# Side-chain edits at a nanobody interface with a bacterial antitoxin

The target was a bacterial antitoxin, possibly a single domain of it: MAPGQGVKPMKWIEADPEHLGGKPRVTGTRISIAFLLESLGAGMTIPEIVGAYATLTEEAVRGALEELAHSKELAASG

The starting binder was this nanobody, numbered sequentially rather than by an antibody scheme: QVQLQESGGGLVQAGGSLRLSCAASGNTDGLGRFGWYRQAPGKERELVASILFVSHTRYADSVKGRFTISRDNAKNTVYLQMNSLKPEDTAVYYCAAVDVSSSKPRFYRPSGYDYWGQGTQVTVSS

Co-folded model of the target and the binder:
Amino acid sequence: MAPGQGVKPMKWIEADPEHLGGKPRVTGTRISIAFLLESLGAGMTIPEIVGAYATLTEEAVRGALEELAHSKELAASG
Amino acid sequence: QVQLQESGGGLVQAGGSLRLSCAASGNTDGLGRFGWYRQAPGKERELVASILFVSHTRYADSVKGRFTISRDNAKNTVYLQMNSLKPEDTAVYYCAAVDVSSSKPRFYRPSGYDYWGQGTQVTVSS
């Protein structure tokens, strides 16, 4: 699904409005973006986080962080 | 869902040791952070120690060098080894946990924990 399709959904951040109230998580995992960010804030490196959570890959973590950094919804909270 | 049960509290003389256990049961495979908190009468609940997964630990300044948190995933149990106990360590000790799917972790603040045990009393006499 290349850039240029109508609305561009996030590849690495998934929100499912049907179950968790649309709370964002890493695609294909139960790991919330909030928990990922707190783990980084607590001093874990990306390799440590990937090693701690078998469903994560470095690509997914890095991809989620890049998408988050460009997300207008996170920047517009408040 | 998840239940946490503390054990190992009791009465001990100053300078003594206790080991607290927190057994987790239910759907425990998503628990990513555990903490031990304590509350003395008339005081706010305060962080004692936390462990993120099995390796990233944090301690309150008042317990550094005396207390050690550890986690045994095979037993779904978190421990608090308390050495060189002092009367000011007297409190109810609570185990708490955060699920990896939590929408509002707040590092070490009690409001950021999804699950809490019922507490175990530790009393240190002089």

All structures and binding outcomes here were computed, not measured.

## CDR3 and CDR2 around target Phe35 and Met44

Round 1 changed the binder's valine 98 to tryptophan in CDR3. The prediction was a large loss for binding, and the starting design remained the current lead. Val98 had rested against target Phe35, whereas the variant could not be placed reliably on the target. The bulky indole ring probably did not fit the space that valine had occupied.

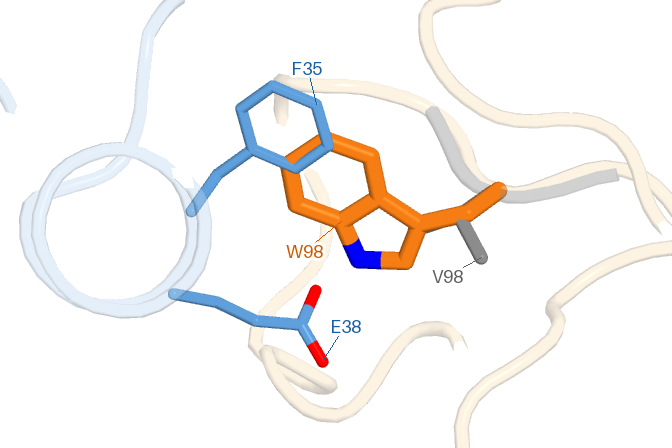
Valine 98 to tryptophan, overlaid on the earlier design's pose, with the old side chain gray, the new one orange, and target Phe35 and Glu38 blue. Each close-up shows one of several predicted models, with close polar atoms joined by dashes; the discussion ignores those that don't recur across predictions.

Round 2 changed leucine 52 to isoleucine in CDR2. With this edit, the binder was expected to grip the target more tightly, and the variant became the current lead. Leu52 had touched target Phe35, Ser39 and Met44, while Ile52 kept only Met44. The contacts did not explain the gain, although branching closer to the backbone may have suited the local shape.

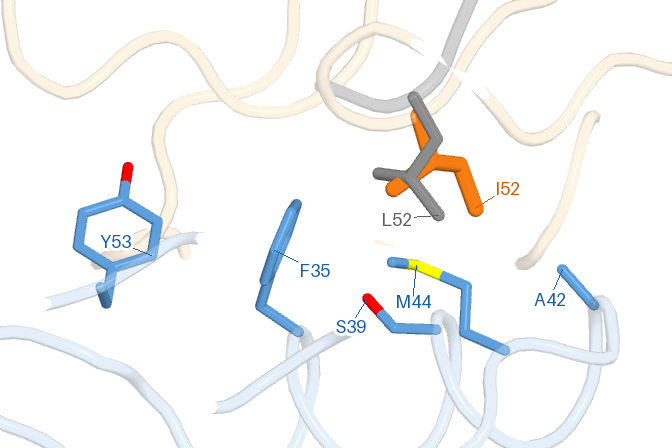
Leucine 52 to isoleucine, with target Phe35, Ser39, Ala42, Met44 and Tyr53.

Round 3 combined valine 100 to methionine with tyrosine 108 to arginine, both in CDR3. Modelled binding fell far below that of the current lead. Val100 had nestled against target Ile31, Phe35 and Tyr53, with its backbone hydrogen-bonded to target Ser32, while Tyr108 had only grazed target Glu38 and Ala42. No dependable bound arrangement emerged. Disturbing the more closely engaged position 100 was a plausible cause, but the edits were not separated.

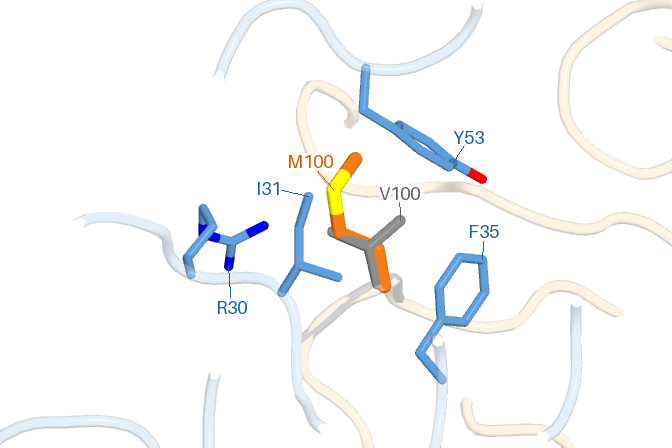
Valine 100 to methionine, with target Arg30, Ile31, Phe35 and Tyr53.

Round 4 paired histidine 56 to lysine in CDR2 with valine 100 to isoleucine. Against the current lead, predicted binding was a tie, and neither edit was kept. Lys56 preserved the packing on target Gly43 and Met44 and added a hydrogen bond to the Gly43 backbone. Ile100 retained valine's contacts and also reached target Arg30. A similarly branched hydrophobic residue appeared to fit, but the added contacts brought no net benefit.

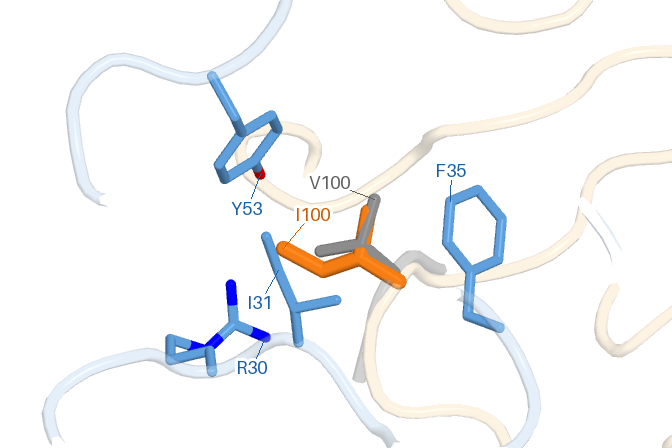
Valine 100 to isoleucine, with target Arg30, Ile31, Phe35 and Tyr53.

## The loops facing target Phe35, Glu38 and Ala42

Round 5 changed arginine 33 to phenylalanine in CDR1 and phenylalanine 53 to leucine in CDR2. The pair was computed to be neutral for binding and was not retained. Position 33 exchanged a salt bridge with target Glu38 for packing on target Phe35. Leu53 stayed against target Met44, Ala52 and Tyr53 but no longer reached Phe35. Elsewhere, binder Pro105 and Phe107 gained contact with Phe35, and Phe107 also met target Ser39.

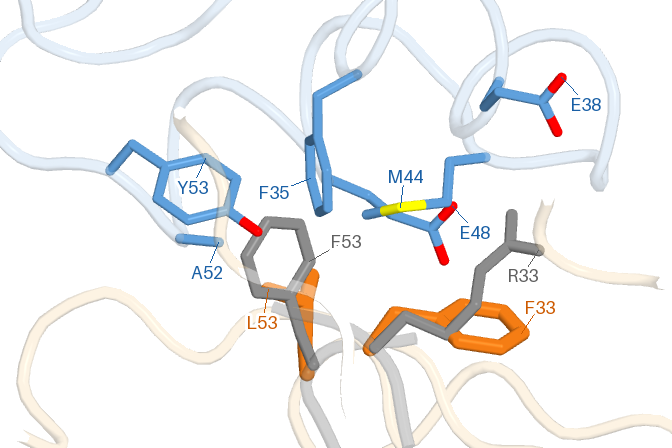
Arginine 33 to phenylalanine and phenylalanine 53 to leucine, with target Phe35, Glu38, Met44, Glu48, Ala52 and Tyr53.

Round 6 tested arginine 33 to phenylalanine alone. Once it was made, the binder was predicted to hold the target more firmly, and this design became the current lead. The salt bridge again gave way to packing on target Phe35, with the same new contacts from binder Pro105 and Phe107. Closer nonpolar packing around that ring may have been worth more than the charge pair. By comparison, Leu53 appeared to have cancelled this gain in round 5.

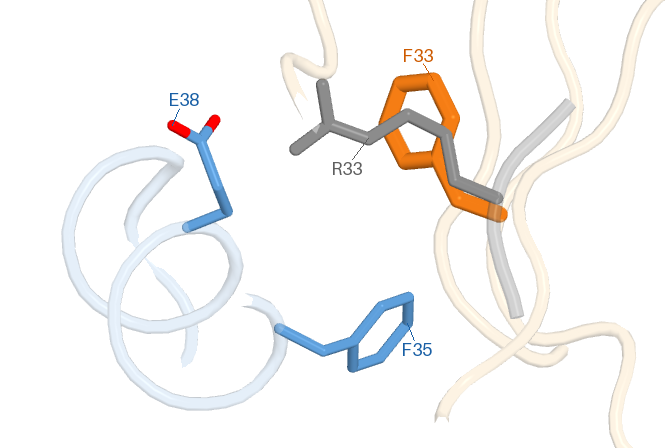
Arginine 33 to phenylalanine, with target Phe35 and Glu38.

Round 7 changed the binder's tyrosine 108 to aspartate. According to the model, binding moved neither up nor down, so tyrosine stayed. Tyr108 had lain against target Ala42, whereas Asp108 made no lasting contact with the target. Binder Arg106 meanwhile gained a salt bridge with target Glu38. Either these changes balanced or neither mattered much.

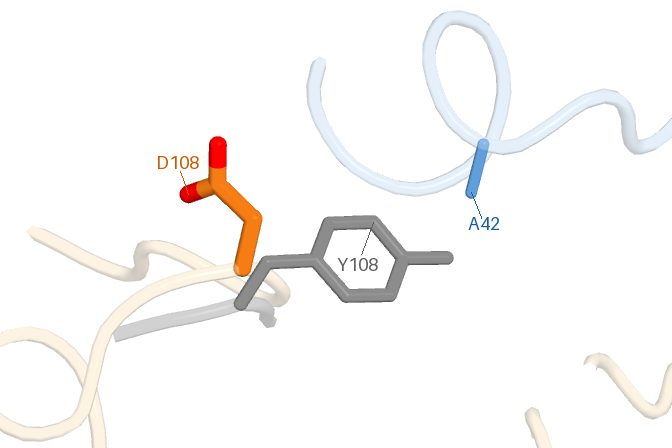
Tyrosine 108 to aspartate, with target Ala42.

Round 8 combined serine 55 to valine in CDR2 with valine 98 to isoleucine. The predicted advantage went to the variant, which replaced the current lead. Position 55 had no persistent target contact before or after, and Ile98 met target Phe35 as valine had. Isoleucine might have filled the space better, or Val55 might have influenced the loop's shape, but the contacts did not show which edit helped.

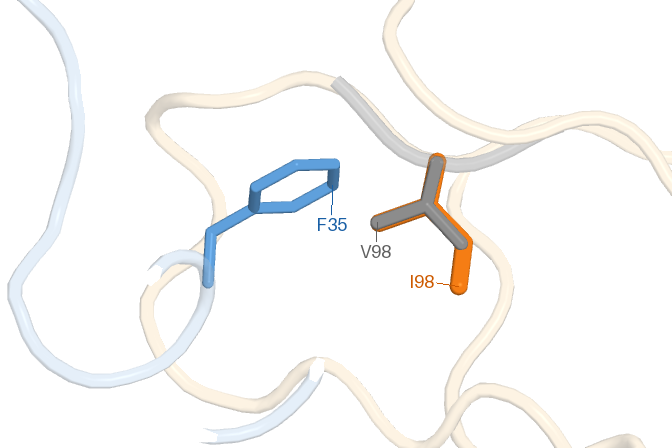
Valine 98 to isoleucine, with target Phe35.

## The surface around target Met44 and Tyr53

Round 9 changed the binder's phenylalanine 33 to alanine and phenylalanine 53 to glycine. This amounted to a predicted gain for binding, and both edits entered the current lead. Ala33 only brushed target Phe35, and position 53 gave up its packing on target Phe35, Met44, Ala52 and Tyr53. Instead, the backbones of binder Gly53 and Gly32 formed hydrogen bonds to target Tyr53. Binder Val100 also reached target Arg30, while binder Phe107 lost its backbone hydrogen bond to target Glu38. Removing the rings may have let the main chain approach more closely, though neither edit could be credited alone.

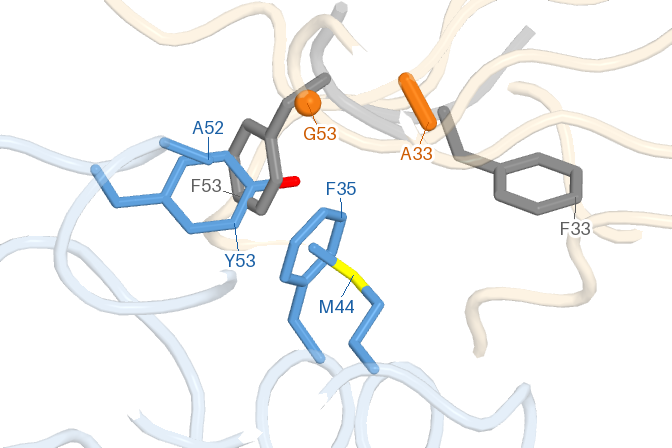
Phenylalanine 33 to alanine and phenylalanine 53 to glycine, with target Phe35, Met44, Ala52 and Tyr53.

Round 10 paired isoleucine 52 to glutamate in CDR2 with phenylalanine 107 to isoleucine in CDR3. The resulting binder was expected to grip about as tightly as the current lead, which stayed. Glu52 packed more broadly and hydrogen-bonded to target Ser39 and Tyr53. Ile107 lost target Phe35 and Ser39 but restored the backbone bond to Glu38. Binder His56 switched its hydrogen bond from target Ala42 to Glu48, binder Arg58 bonded to the Ala42 backbone, and binder Gly53 lost its bond to Tyr53. The lost contacts and the cost of burying a carboxylate may have offset the new bonds.

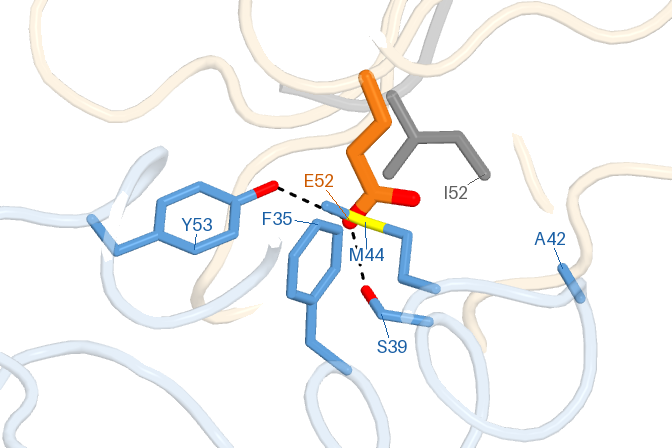
Isoleucine 52 to glutamate, with target Phe35, Ser39, Ala42, Met44 and Tyr53.

Round 11 repeated histidine 56 to lysine and valine 100 to isoleucine on the updated binder. Computed binding stayed level with the current lead, and the pair was again left out. Lys56 touched target Gly43 and Met44 but lacked histidine's hydrogen bond to the target Ala42 backbone. Ile100 kept valine's packing and main-chain pairing with target Ser32, though it lost a further bond to that serine. The pair thus seemed tolerated in both backgrounds.

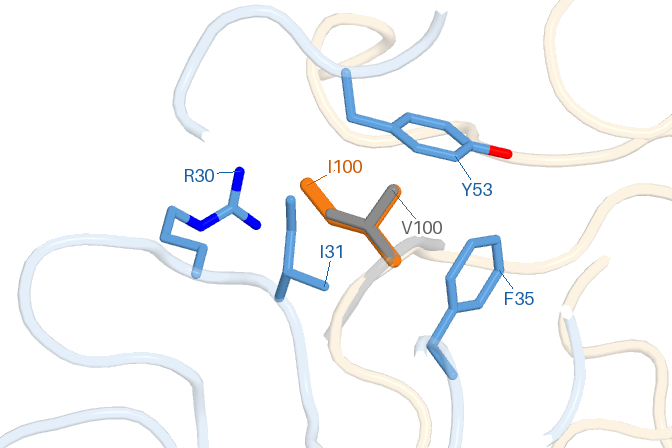
Valine 100 to isoleucine, with target Arg30, Ile31, Phe35 and Tyr53.

## CDR3 beside target Lys23 and Ala34

Round 12 changed serine 103 to glutamine in CDR3. The predicted comparison with the current lead favored neither design, so serine remained. Both residues lay against target Lys23, and the longer amide side chain found no additional partner.

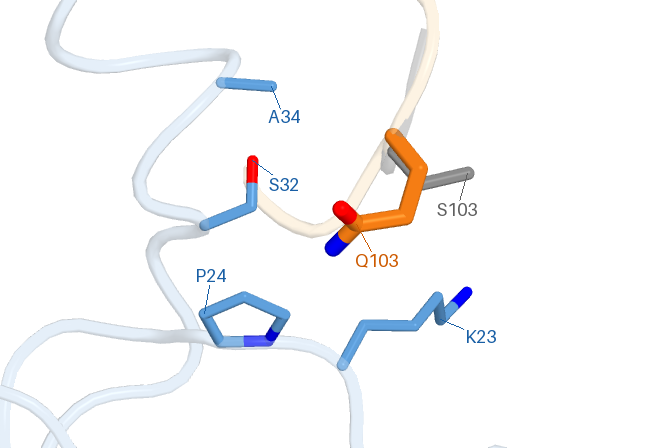
Serine 103 to glutamine, with target Lys23, Pro24, Ser32 and Ala34.

Round 13 changed the same serine 103 to glycine. The edit made no appreciable difference to predicted binding and was not kept. Gly103 only skimmed target Lys23 and Ala34. Because lengthening and removing the side chain gave similar results, its contact with Lys23 probably contributed little.

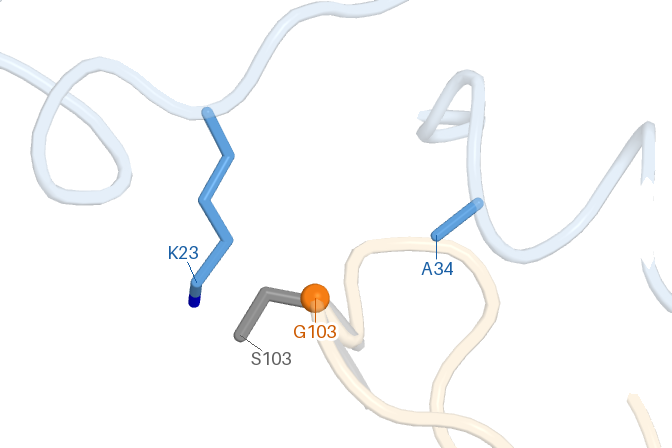
Serine 103 to glycine, with target Lys23 and Ala34.

Round 14 combined isoleucine 98 to methionine with proline 105 to threonine in CDR3. With both in place, the binder was predicted to grip far more loosely than the current lead. Met98 still touched target Phe35, and Thr105 kept target Phe35 and Glu38 while trading packing on Ala34 for a hydrogen bond to its backbone. Binder Ser101 even gained contact with target Leu20, and binder Ser103 a hydrogen bond to target Lys23. These contacts did not account for the loss. Replacing a rigid proline and a branched isoleucine may have made the loop too flexible.

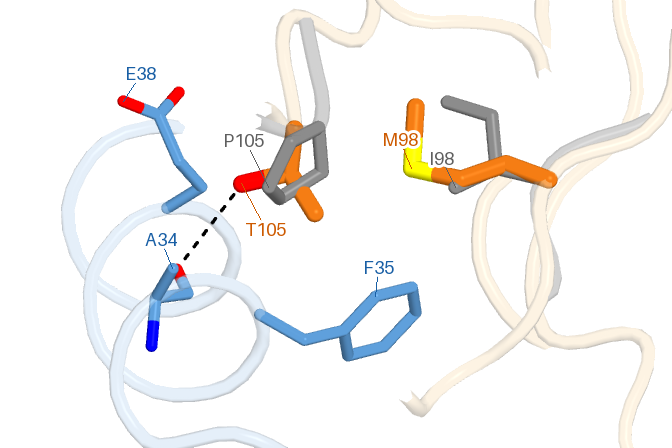
Isoleucine 98 to methionine and proline 105 to threonine, with target Ala34, Phe35 and Glu38.

## Binder positions 98 and 52

Round 15 returned isoleucine 98 to valine. Modelled binding held steady, and the current lead kept isoleucine. Both side chains sat against target Phe35 and appeared interchangeable here. This hinted that Val55 had contributed in round 8, although the intervening edits at binder positions 33 and 53 left that uncertain.

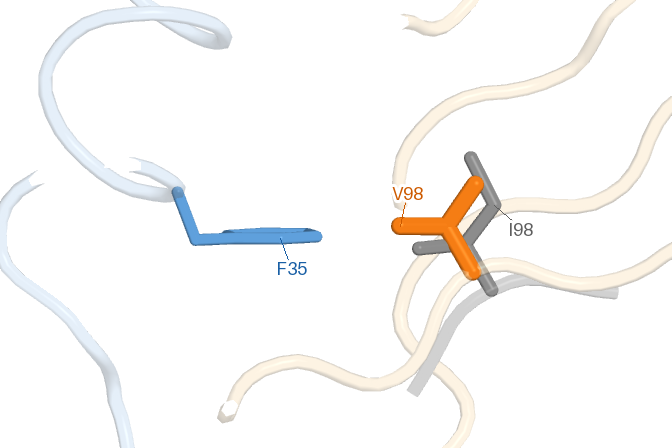
Isoleucine 98 to valine, with target Phe35.

Round 16 changed the binder's isoleucine 52 to threonine and isoleucine 98 to histidine. The predicted advantage lay with the current lead by a wide margin. The isoleucines had covered target Met44 and Phe35, respectively, and the variant yielded no trustworthy binding geometry. More polar side chains may have suited these nonpolar partners poorly. Since Glu52 had been tolerated in round 10, the histidine ring was the likelier cause, but it was not tested alone.

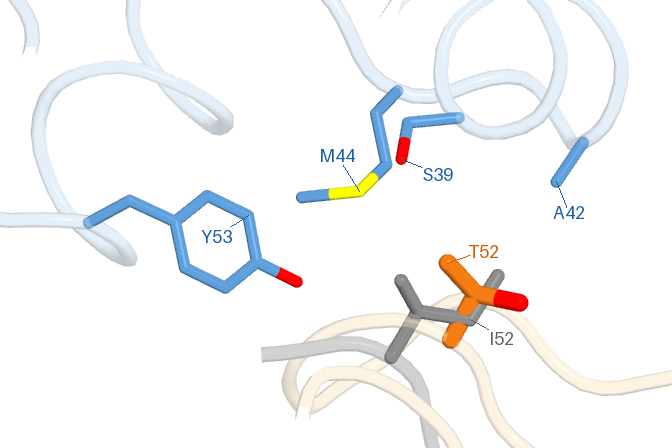
Isoleucine 52 to threonine, with target Ser39, Ala42, Met44 and Tyr53.

## CDR3 along target Arg30 to Ser32

Round 17 paired aspartate 99 to histidine with proline 105 to glutamine in CDR3. The computed result was a heavy loss for binding, and both edits were dropped. Asp99 had formed a salt bridge with target Arg30, whereas His99 merely grazed target Phe35, and binder Val100 also lost contact with Arg30. Gln105 kept proline's partners and hydrogen-bonded to the target Ala34 backbone. Losing the charge pair, proline's rigidity or both could have been responsible.

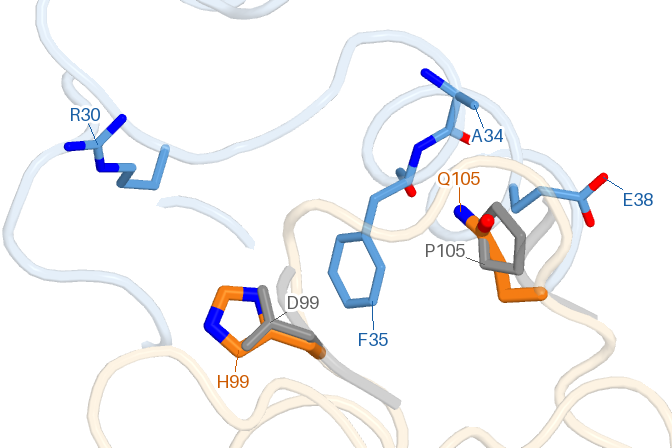
Aspartate 99 to histidine and proline 105 to glutamine, with target Arg30, Ala34, Phe35 and Glu38.

Round 18 changed the binder's aspartate 99 to phenylalanine and valine 100 to proline. After these edits, the expected hold on the target was far weaker, and the current lead stood. Phe99 gave up the salt bridge for a glancing contact with target Phe35. Pro100 retained valine's contacts except that with target Arg30, and binder Gly53 lost its hydrogen bond to target Tyr53. As in round 17, disengagement from Arg30 was a plausible cause, although proline may also have strained the loop.

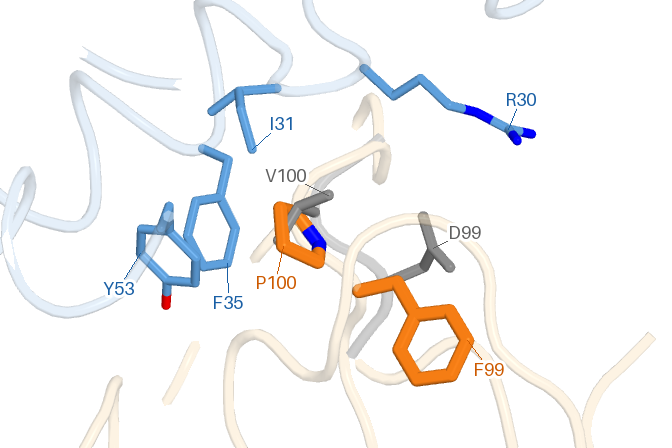
Aspartate 99 to phenylalanine and valine 100 to proline, with target Arg30, Ile31, Phe35 and Tyr53.

Round 19 combined the binder edits glycine 53 to tyrosine and valine 100 to glutamate. Predicted binding moved downward, leaving the current lead in place. The new tyrosine leaned on target Ala52 and Tyr53, but the backbone hydrogen bonds from binder positions 32 and 53 to target Tyr53 disappeared. Glu100 formed a salt bridge with target Arg30 while losing target Phe35 and Tyr53. The added interactions apparently did not repay the lost aromatic packing and backbone bonds.

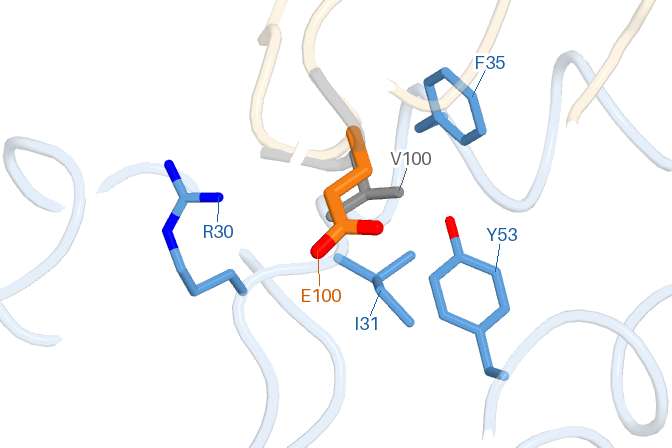
Valine 100 to glutamate, with target Arg30, Ile31, Phe35 and Tyr53.

## The whole interface

The best design came from round 9. It differed from the start by arginine 33 to alanine, leucine 52 to isoleucine, phenylalanine 53 to glycine, serine 55 to valine and valine 98 to isoleucine. Its predicted binding was far better than the starting design's, and its interface was modelled with confidence.

Its sequence was: QVQLQESGGGLVQAGGSLRLSCAASGNTDGLGAFGWYRQAPGKERELVASIIGVVHTRYADSVKGRFTISRDNAKNTVYLQMNSLKPEDTAVYYCAAIDVSSSKPRFYRPSGYDYWGQGTQVTVSS

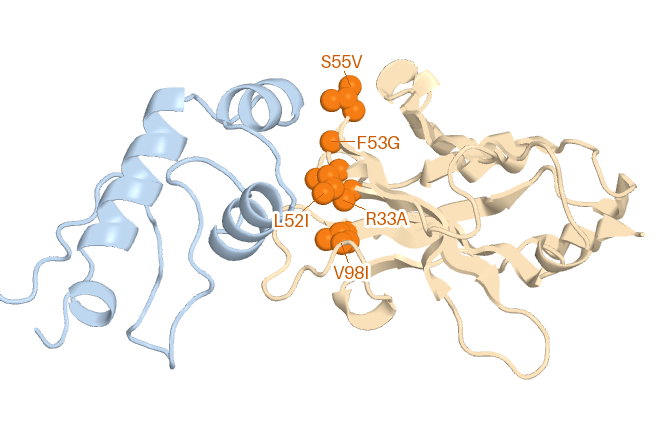
The whole final complex, with the target pale blue, the binder pale orange, and side chains that differ from the start as orange spheres.

The predictions favored a binder whose CDR3 followed target Arg30 to Ser32 and enclosed target Phe35. That meant valine or isoleucine at binder positions 98 and 100, aspartate at 99 to pair with Arg30, and backbone hydrogen bonds from 100 and 102 to Ser32. Binder Pro105 and Phe107 supplied nonpolar packing along the target helix. In CDR2, isoleucine was preferred to leucine at 52, against target Met44. Small residues at binder positions 33 and 53, introduced together, apparently let the backbone reach target Tyr53. Binder Val55 was retained without a clear role, and position 103 accepted both a longer side chain and none.

The predictions disfavored tryptophan at binder position 98, and arginine relative to phenylalanine at 33. On the less certain evidence of paired edits, they also argued against methionine or histidine at 98, against methionine, proline or glutamate at 100, and against replacing Asp99 or Pro105. Overall, they favored compact hydrophobic side chains and close backbone contact over added bulk or extra polar bonds.